# Minibinder substitutions against a Streptomyces killer toxin-like beta/gamma crystallin domain-containing protein

Target, from Streptosporangiaceae (possibly one domain of the protein): MRKIHKLAVVSGAISALLLGAAPPAMAASSSCSIPLFWTTCTTGTVAANSGSHDLMVIATNCPGPLGGTTLGIKLQDVGTGQYFWHSTVPYGYARYVRVSGLYGSYKLRLDGEPTRYGQLTTNVGGWTPGLRAC

Starting binder: LDAEELELVRVFYRLLREFRRENGEGDDDETRERFYSYALARLSDKQIRAFIRVVRKYAELGLNANGEIPPALLAAMRKHADRLRRLAQ

Here is the predicted structure of the unmutated complex.
């Protein structure tokens, strides 16, 4: 019984290591768009990358049916409820930001005009950070 | 949007500021529906006609946002359906 138990523990550890080496193609992401006649949207919860402790923030303030104001964006730490990171996106642009030092789960909130889009994703390597014209 | 439609949009955001002053800064679907119903109840017939045009244009332009009218807005519009049908000409 002890030898079988020890072998099962070792086999379980090997199986866990193999599962942990699964392809990294499974990125988590969440997005939102500001609805008509409203001013905000908030993404669902995304856990930061466990190894690199980062997320990519994507936010677009491209021309829409209304005039152009600056888009506000901020991250909320779900565990504390605190908004700890703030940025903006000028009218006519999209902003891509890798945010590091993240050890929990987060939501992205947009404050702006209808149709503006935000995404929070673990796929940091899929995007080049920067500010780009729409 | 034409000038009348832009003025309707400004009226909505004025009403949103008033609504938030009275009801707080809630951001859930129930709060959004309550705001839309609050706003629709306070529009003149002329403003309702402009609202209908804006919603139609929003649905037509929605290629960048799935093209769907928000569910909270639809729910509020159902509560005002008789007036909206009458003024939709």
């Amino acid at each position: 019984m002890r030898k079988i138990h020890k072998l099962a523990v070792v086999s379980g550890a090997i199986s866990a290591l193999l599962l942990g080496a699964a392809p990294p193609a499974m990125a988590a992401s969440s997005s939102c768009s500001i609805p008509l006649f409203w001013t905000t949207c908030t993404t669902g919860t995304v856990a930061a990358n466990s190894g690199s402790h980062d997320l990519m923030v994507i936010a677009t303030n491209c021309p829409g049916p209304l005039g152009g104001t600056t888009l506000g964006i901020k991250l909320q730490d779900v565990g504390t409820g605190q908004y700890f990171w703030h940025s903006t996106v000028p009218y006519g642009y999209a902003r891509y930001v890798r945010v590091s030092g993240l050890y929990g789960s987060y939501k992205l909130r947009l404050d702006g005009e209808p149709t503006r889009y935000g995404q929070l994703t673990t796929n940091v390597g899929g995007w080049t950070p920067g500010l780009r014209a729409c | 949007l034409d000038a009348e439609e832009l003025e309707l949009v400004r009226v909505f955001y004025r009403l949103l500021r008033e609504f938030r002053r009275e009801n707080g800064e809630g951001d859930d679907d129930e709060t959004r529906e309550r705001f839309y119903s609050y706003a629709l109840a306070r529009l003149s017939d002329k403003q309702i006609r402009a609202f209908i045009r804006v919603v139609r244009k929003y649905a037509e332009l929605g290629l960048n946002a799935n093209g769907e009218i928000p569910p909270a807005l639809l729910a509020a519009m159902r509560k005002h359906a008789d007036r909206l049908r009458r003024l939709a000409q």

All structures and effects of substitutions described here were predicted by computation, not measured.

## Arg20Gln/Asp27Lys/Leu61Met

The Arg20Gln/Asp27Lys/Leu61Met variant's predicted binding fell far below that of the running best, the starting design. In binder helix 1, Arg20 had leaned on target Trp38 and hydrogen-bonded to Thr39, whereas glutamine only grazed Trp38. Binder loop residue Asp27 had hydrogen-bonded to target Trp38 and Thr40. Lysine lost those bonds and brought a positive charge near target Arg109, a likely source of repulsion. Binder position 61 had no lasting contact either way.

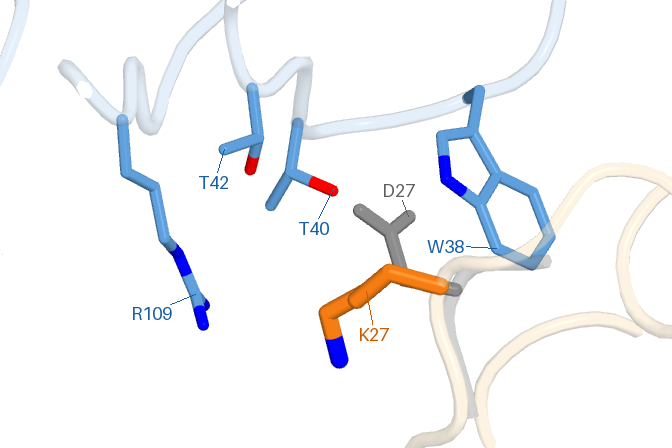
Asp27Lys near target Trp38, Thr40, Thr42 and Arg109, with the old side chain in gray, the new one in orange and target residues in blue. Dashes in these pictures mark polar contacts in a single prediction; some don't hold up in repeat predictions, and the text doesn't count them.

## Phe12Ile/Phe35His/Leu73Met

Predicted binding by the Phe12Ile/Phe35His/Leu73Met variant trailed that of the running best. Binder Phe12 in helix 1 and Phe35 in helix 2 had rested against target Phe37 and Trp38, respectively. Isoleucine hardly reached Phe37, and histidine made no consistent contact. The binder shifted on the target and its Met73 reached Phe37, but this apparently did not replace the lost aromatic packing.

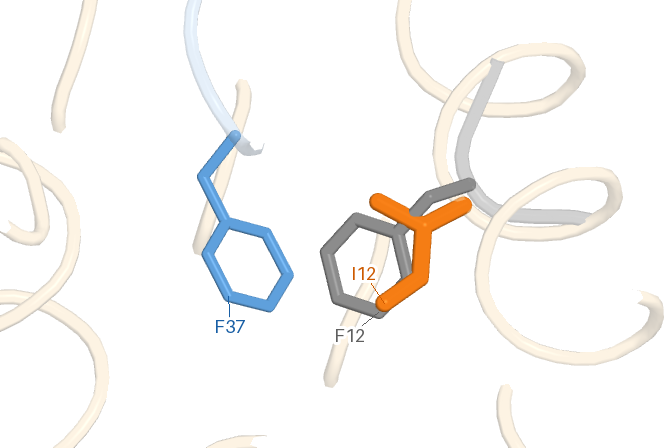
Phe12Ile beside target Phe37, with the old binder laid onto the new pose.

## Leu16Ile/Arg32Asn/Tyr36Glu

Predicted affinity following Leu16Ile/Arg32Asn/Tyr36Glu turned out far lower. Binder Leu16 and Arg32 had both flanked target Trp38, while binder Tyr36 had touched target Phe37 and hydrogen-bonded to the Leu36 backbone. The candidate could not be placed reliably, so its contacts were unknown. Shortening Arg32 and putting a charge beside Phe37 were both plausible costs.

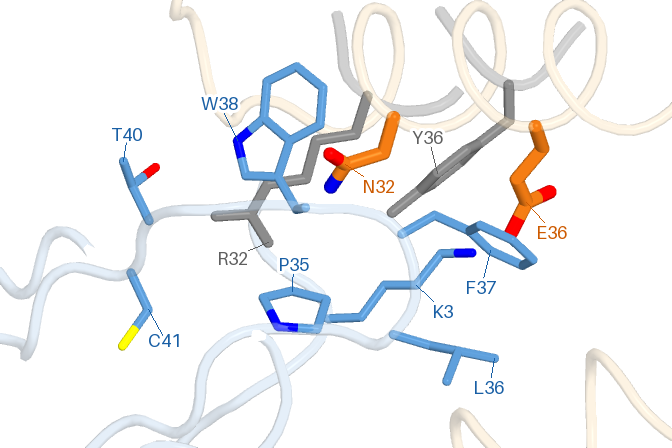
Tyr36Glu and Arg32Asn near target Pro35, Leu36, Phe37 and Trp38.

## Tyr58Arg/Leu61Asn/Asn64Asp

The Tyr58Arg/Leu61Asn/Asn64Asp variant was dropped, as it was predicted to bind worse. Tyr58, in binder helix 3, had contacted target Leu36 and Thr115, and arginine kept only Leu36, a nonpolar partner for its charge. Binder positions 61 and 64 had no stable contacts before or after. Binder Tyr36 also lost its hydrogen bond to the target backbone, which may have contributed.

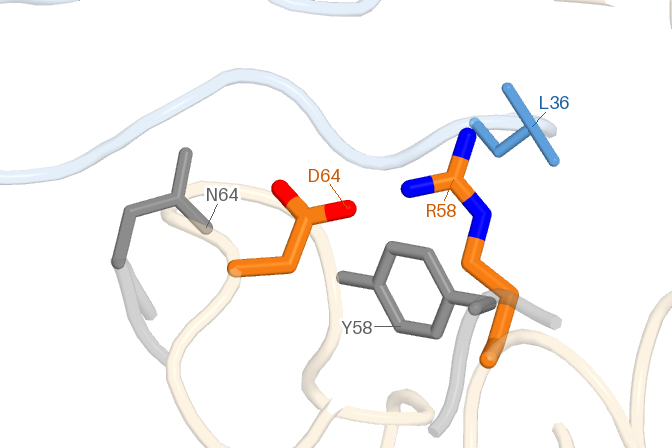
Tyr58Arg and Asn64Asp with target Leu36, the old binder laid onto the new pose.

## Leu16Phe/Tyr58Phe/Pro70Asp

The Leu16Phe/Tyr58Phe/Pro70Asp variant was predicted to underperform the running best. Binder Phe16 added target Thr39 to its Trp38 contact, and binder Phe58 added target Pro65. However, binder Val9 and Tyr13 came away from target Phe37, and binder Arg20 lost its bond to Thr39. In a binder loop, Asp70 stayed against target Pro35, where a carboxylate probably fitted less well than proline.

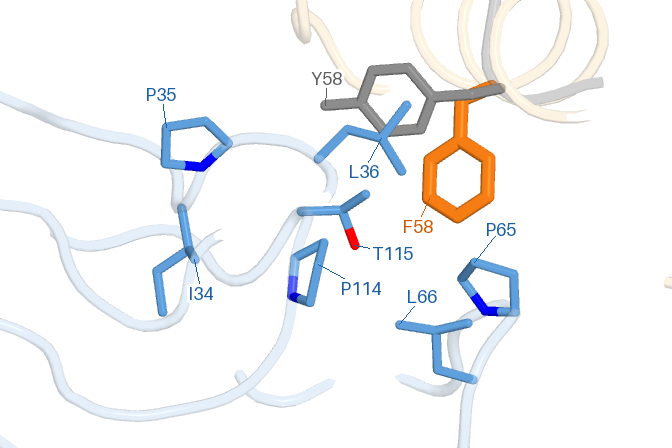
Tyr58Phe near target Leu36, Pro65 and Thr115.

## Tyr36Trp/Tyr58Glu/Leu73Ile

Modelled binding by the Tyr36Trp/Tyr58Glu/Leu73Ile variant lagged far behind that of the running best. Binder Trp36 still met target Phe37, but its hydrogen bond moved from the Leu36 backbone to that of Phe37. Binder Glu58 lost target Thr115 and only brushed Leu36, and position 73 remained out of steady contact. The bulkier ring, the charge near a hydrophobic patch, or both could have been responsible.

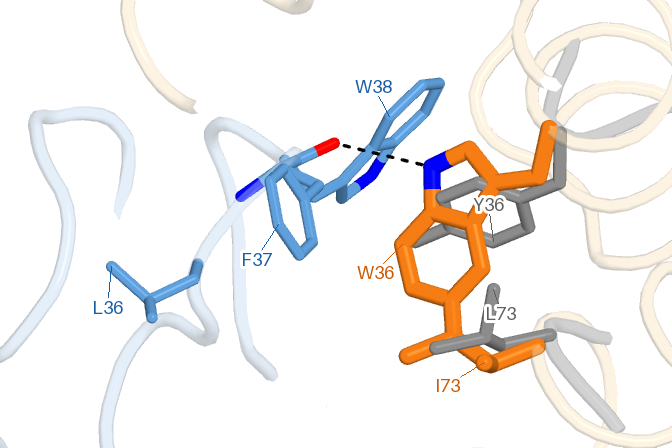
Tyr36Trp and Leu73Ile with target Leu36, Phe37 and Trp38, the old binder laid onto the new pose.

## Leu16Tyr/Arg32His

With Leu16Tyr/Arg32His, expected affinity came out much lower. Both original binder residues had lain against target Trp38, and the candidate had no dependable binding pose. Two rigid rings may have fitted around the tryptophan less easily than the flexible leucine and arginine.

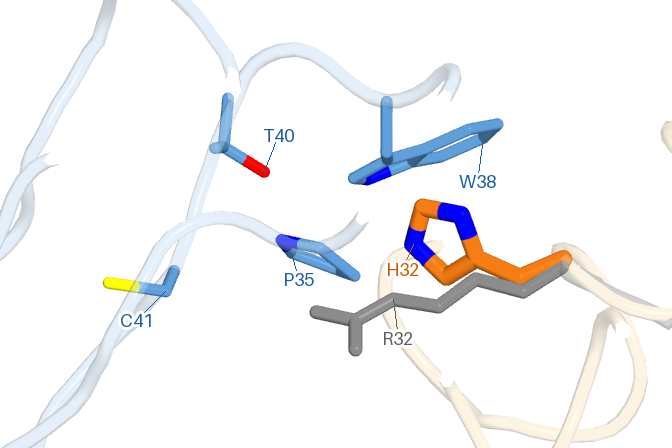
Arg32His near target Pro35, Trp38 and Thr40, with the variant laid onto the earlier design's pose.

## Val54Phe/Val55Trp/Asn64Phe

The Val54Phe/Val55Trp/Asn64Phe variant brought neither gain nor loss in predicted binding and was not kept. In binder helix 3, Phe54 added target Leu36 to valine's Phe37 contact, while Trp55 lost valine's faint touch on both. Binder loop position 64, previously unengaged, now reached target Leu36, Pro65 and Thr115. The contacts did not explain why this extra hydrophobic coverage made no difference.

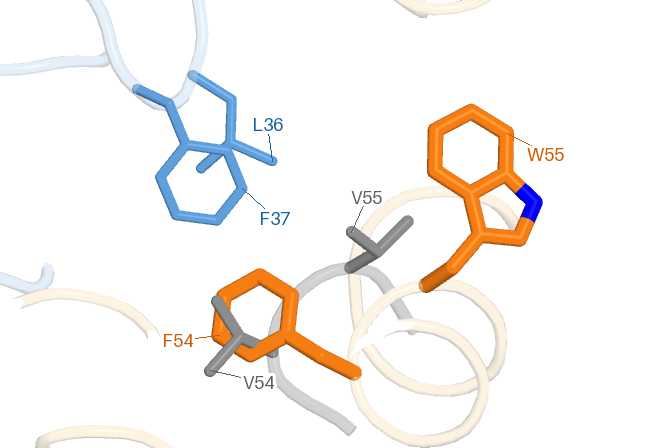
Val54Phe and Val55Trp with target Leu36 and Phe37.

## Gly26Glu/Arg32Leu/Leu73Val

The Gly26Glu/Arg32Leu/Leu73Val variant's computed binding fell short of the running best's. Binder Leu32 still touched target Trp38, Glu26 skimmed it as glycine had, and Val73 made no regular contact. Binder Asp27, however, lost its hydrogen bond to Trp38. Removing the flexible glycine or the nearby arginine may have unsettled that loop.

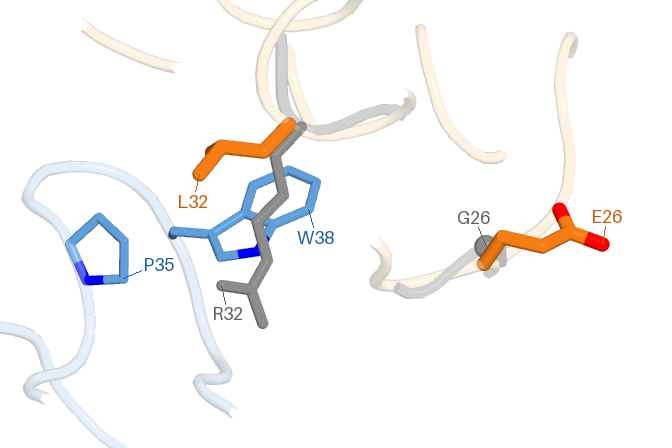
Arg32Leu and Gly26Glu near target Pro35 and Trp38, with the old binder laid onto the new pose.

## Leu1Glu/Phe35His/Leu73Val

Predicted binding by the Leu1Glu/Phe35His/Leu73Val variant was far weaker than that of the running best. Binder Leu1 had contacted target Pro65, and binder Phe35 had supported target Trp38. No trustworthy pose emerged. Phe35His had now appeared in two weaker candidates, hinting that Trp38 preferred the less polar ring, although the substitution was never tested alone.

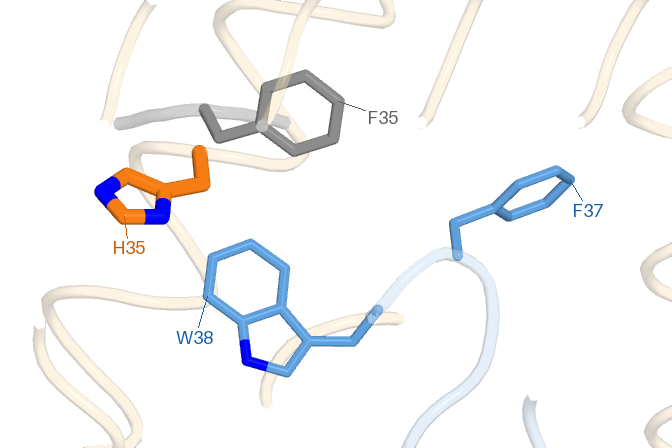
Phe35His near target Phe37 and Trp38.

## Leu16Met/Val55Met

Affinity following Leu16Met/Val55Met was predicted to be far lower. Binder Met16 kept target Trp38 and added Thr39, while binder Met55 settled against target Leu36, which valine had scarcely reached. These contacts left the large decline unexplained.

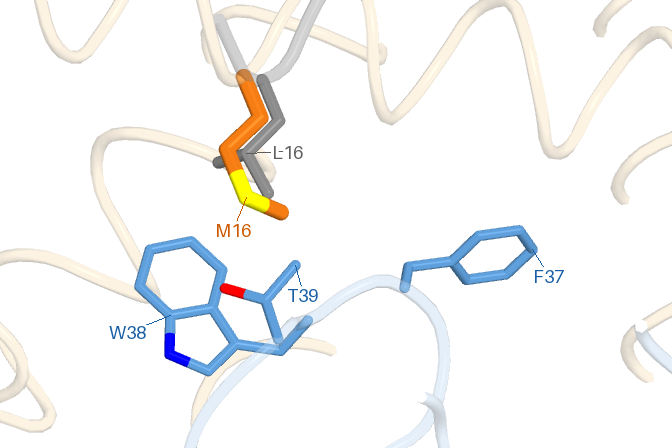
Leu16Met beside target Phe37, Trp38 and Thr39.

## Tyr13Lys/Ala65Pro

The Tyr13Lys/Ala65Pro variant was a keeper, predicted to bind better, and became the running best. In binder helix 1, Tyr13 had touched target Phe37, Trp38, Thr39 and Pro114 and hydrogen-bonded to the Trp38 backbone. Lysine traded all this for a salt bridge with target Glu113, suggesting that charge pairing suited the spot. Binder position 65 showed no steady contact, but proline may have stiffened its loop, where binder Leu63 now met target Pro65.

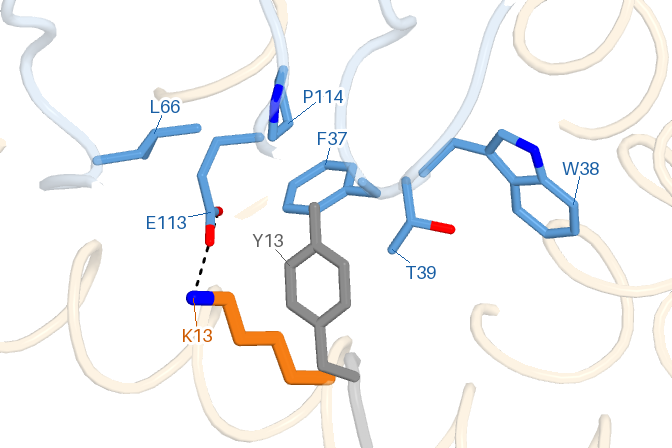
Tyr13Lys near target Phe37, Trp38, Glu113 and Pro114.

## Val9Phe/Glu18Lys/Tyr58Phe

The Val9Phe/Glu18Lys/Tyr58Phe variant outperformed the running best in predicted binding and replaced it. Binder Val9 had been touching only target Leu66, whereas phenylalanine spanned Leu36, Phe37 and Leu66, plausibly filling out that hydrophobic patch. Binder Phe58 kept target Leu36 and added Pro65, and position 18 made no steady contact. Tyr58Phe had also been part of a weaker candidate, so its own contribution was uncertain.

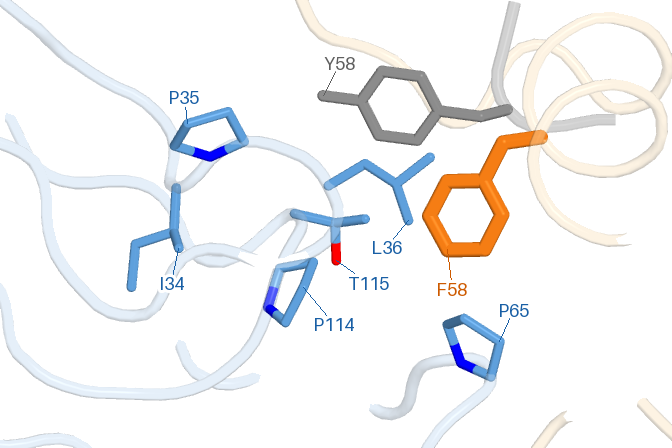
Tyr58Phe near target Pro35, Leu36, Pro65 and Thr115.

## Lys13Ala/Arg32Met/Phe58Tyr

Expected binding by the Lys13Ala/Arg32Met/Phe58Tyr variant trailed that of the running best by a wide margin. Binder Ala13 gave up the salt bridge to target Glu113. Binder Met32 preserved arginine's contacts with target Pro35 and Trp38 but lost its hydrogen bond to the Thr40 backbone. Binder Tyr58 exchanged target Pro65 for Thr115. The lost polar interactions seemed the likeliest cause.

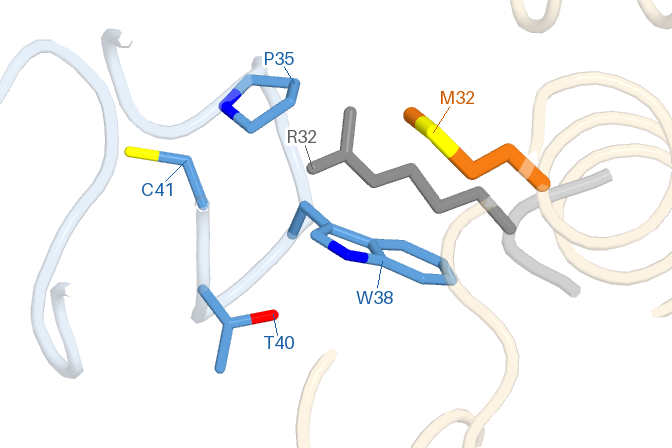
Arg32Met near target Pro35, Trp38, Thr40 and Cys41.

## Glu25Asp/Val54Ile/Phe58Val

Predicted affinity following Glu25Asp/Val54Ile/Phe58Val turned out higher, and this candidate became the running best. Binder Glu25 had only grazed target Arg109, but Asp25 hydrogen-bonded to it through its own backbone. Nearby, binder Asp27 gained contact with Arg109 and a bond to the target's Cys41 backbone. Binder Ile54 kept target Leu36 and Phe37, while Val58 kept Leu36 alone. A better-seated acidic loop may have helped, and position 58 evidently did not need a ring.

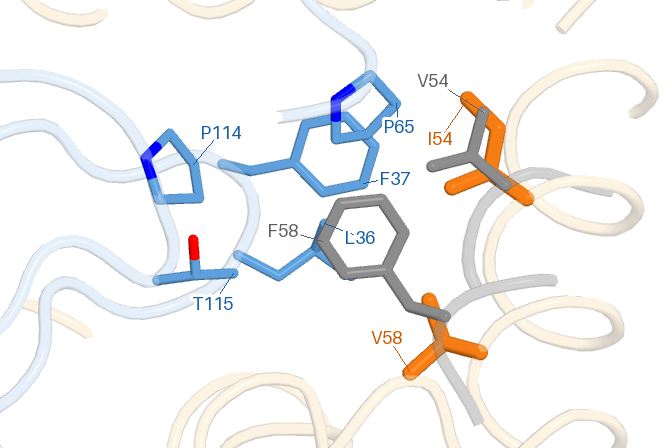
Val54Ile and Phe58Val near target Leu36, Phe37 and Pro65.

## Phe12Tyr/Leu16Glu/Asp27Asn

The Phe12Tyr/Leu16Glu/Asp27Asn variant was set aside, with weaker predicted binding. Binder Tyr12 retained target Phe37, and Glu16 added hydrogen bonds to target Thr39. Binder Asn27 still bonded to target Trp38 and Thr42 but lost Thr40, Cys41 and Arg109. Binder Arg20 and Asp25 also lost their hydrogen bonds to the target. The network may have relied on aspartate's charge, though Glu16 could also have diverted Arg20.

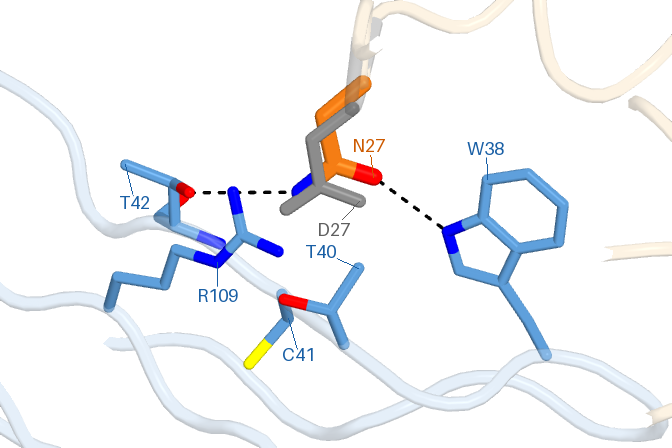
Asp27Asn near target Trp38, Thr40, Cys41, Thr42 and Arg109.

## Leu6Met/Leu8Arg/Asp27Glu

The Leu6Met/Leu8Arg/Asp27Glu variant's modelled binding greatly underperformed the running best's. In binder helix 1, Met6 firmed up a marginal contact with target Leu66, but Arg8 lost leucine's hold on Phe37. Binder Glu27 formed a salt bridge with target Arg109 and kept bonds to Thr40 and Thr42, yet lost those to Trp38 and Cys41. Binder Asp25 and Arg32 lost their bonds to target Arg109 and Thr40, respectively. Position 27 seemed to need aspartate's length as well as its charge, although Leu8Arg may have shared the blame.

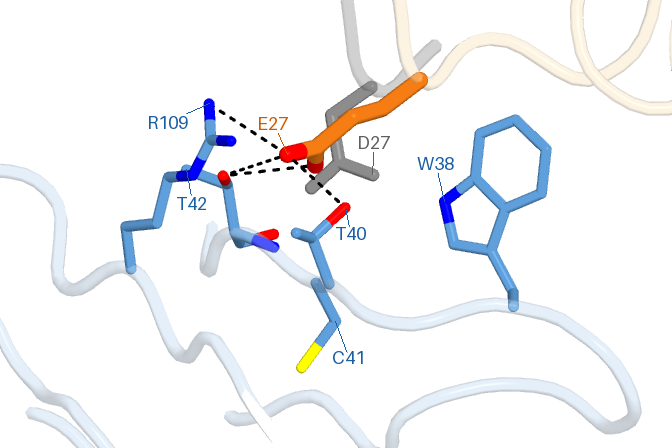
Asp27Glu near target Trp38, Thr40, Cys41, Thr42 and Arg109.

## The final design

The best design carried Val9Phe/Tyr13Lys/Glu18Lys/Glu25Asp/Val54Ile/Tyr58Val/Ala65Pro. It was predicted to bind far better than the starting design, with a confidently modelled interface.

Final binder: LDAEELELFRVFKRLLRKFRRENGDGDDDETRERFYSYALARLSDKQIRAFIRIVRKVAELGLNPNGEIPPALLAAMRKHADRLRRLAQ

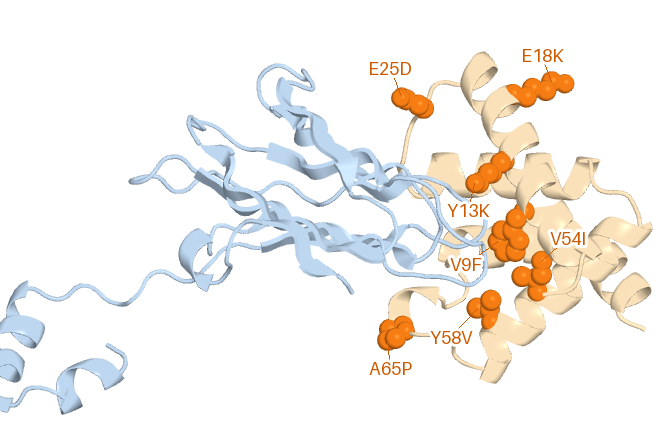
The final complex, with the target in pale blue, the binder in pale orange and side chains that differ from the start as orange spheres.

## What the predictions favored

The predictions favored a hydrophobic enclosure for the target's Leu36–Phe37–Trp38 loop. Binder Leu8, Phe9, Phe12, Tyr36, Phe51 and Ile54 surrounded Phe37. Binder Phe9, Ile54, Val58 and Pro70 covered Leu36, with Tyr36 bonding to its backbone. Binder Leu16, Arg32 and Phe35 held Trp38.

Around this core, they favored well-placed polar groups on the binder: Lys13 opposite target Glu113, Arg20 bonding to Thr39 and Thr40, Arg32 reaching the Thr40 backbone, and Asn66 bonding to Ser33. The binder's short, acidic Asp27 tied target Trp38 to the Thr40–Thr42 strand, beside the Asp25 backbone bond to target Arg109.

Changes to avoid were replacing binder Leu16, Asp27, Arg32 or Phe35, and putting charges at binder positions 8, 36, 58 or 70. Every candidate that did so was predicted to bind worse, and extra contacts alone were no guarantee of improvement. Because substitutions always came in groups, each of these single-position preferences remained an inference.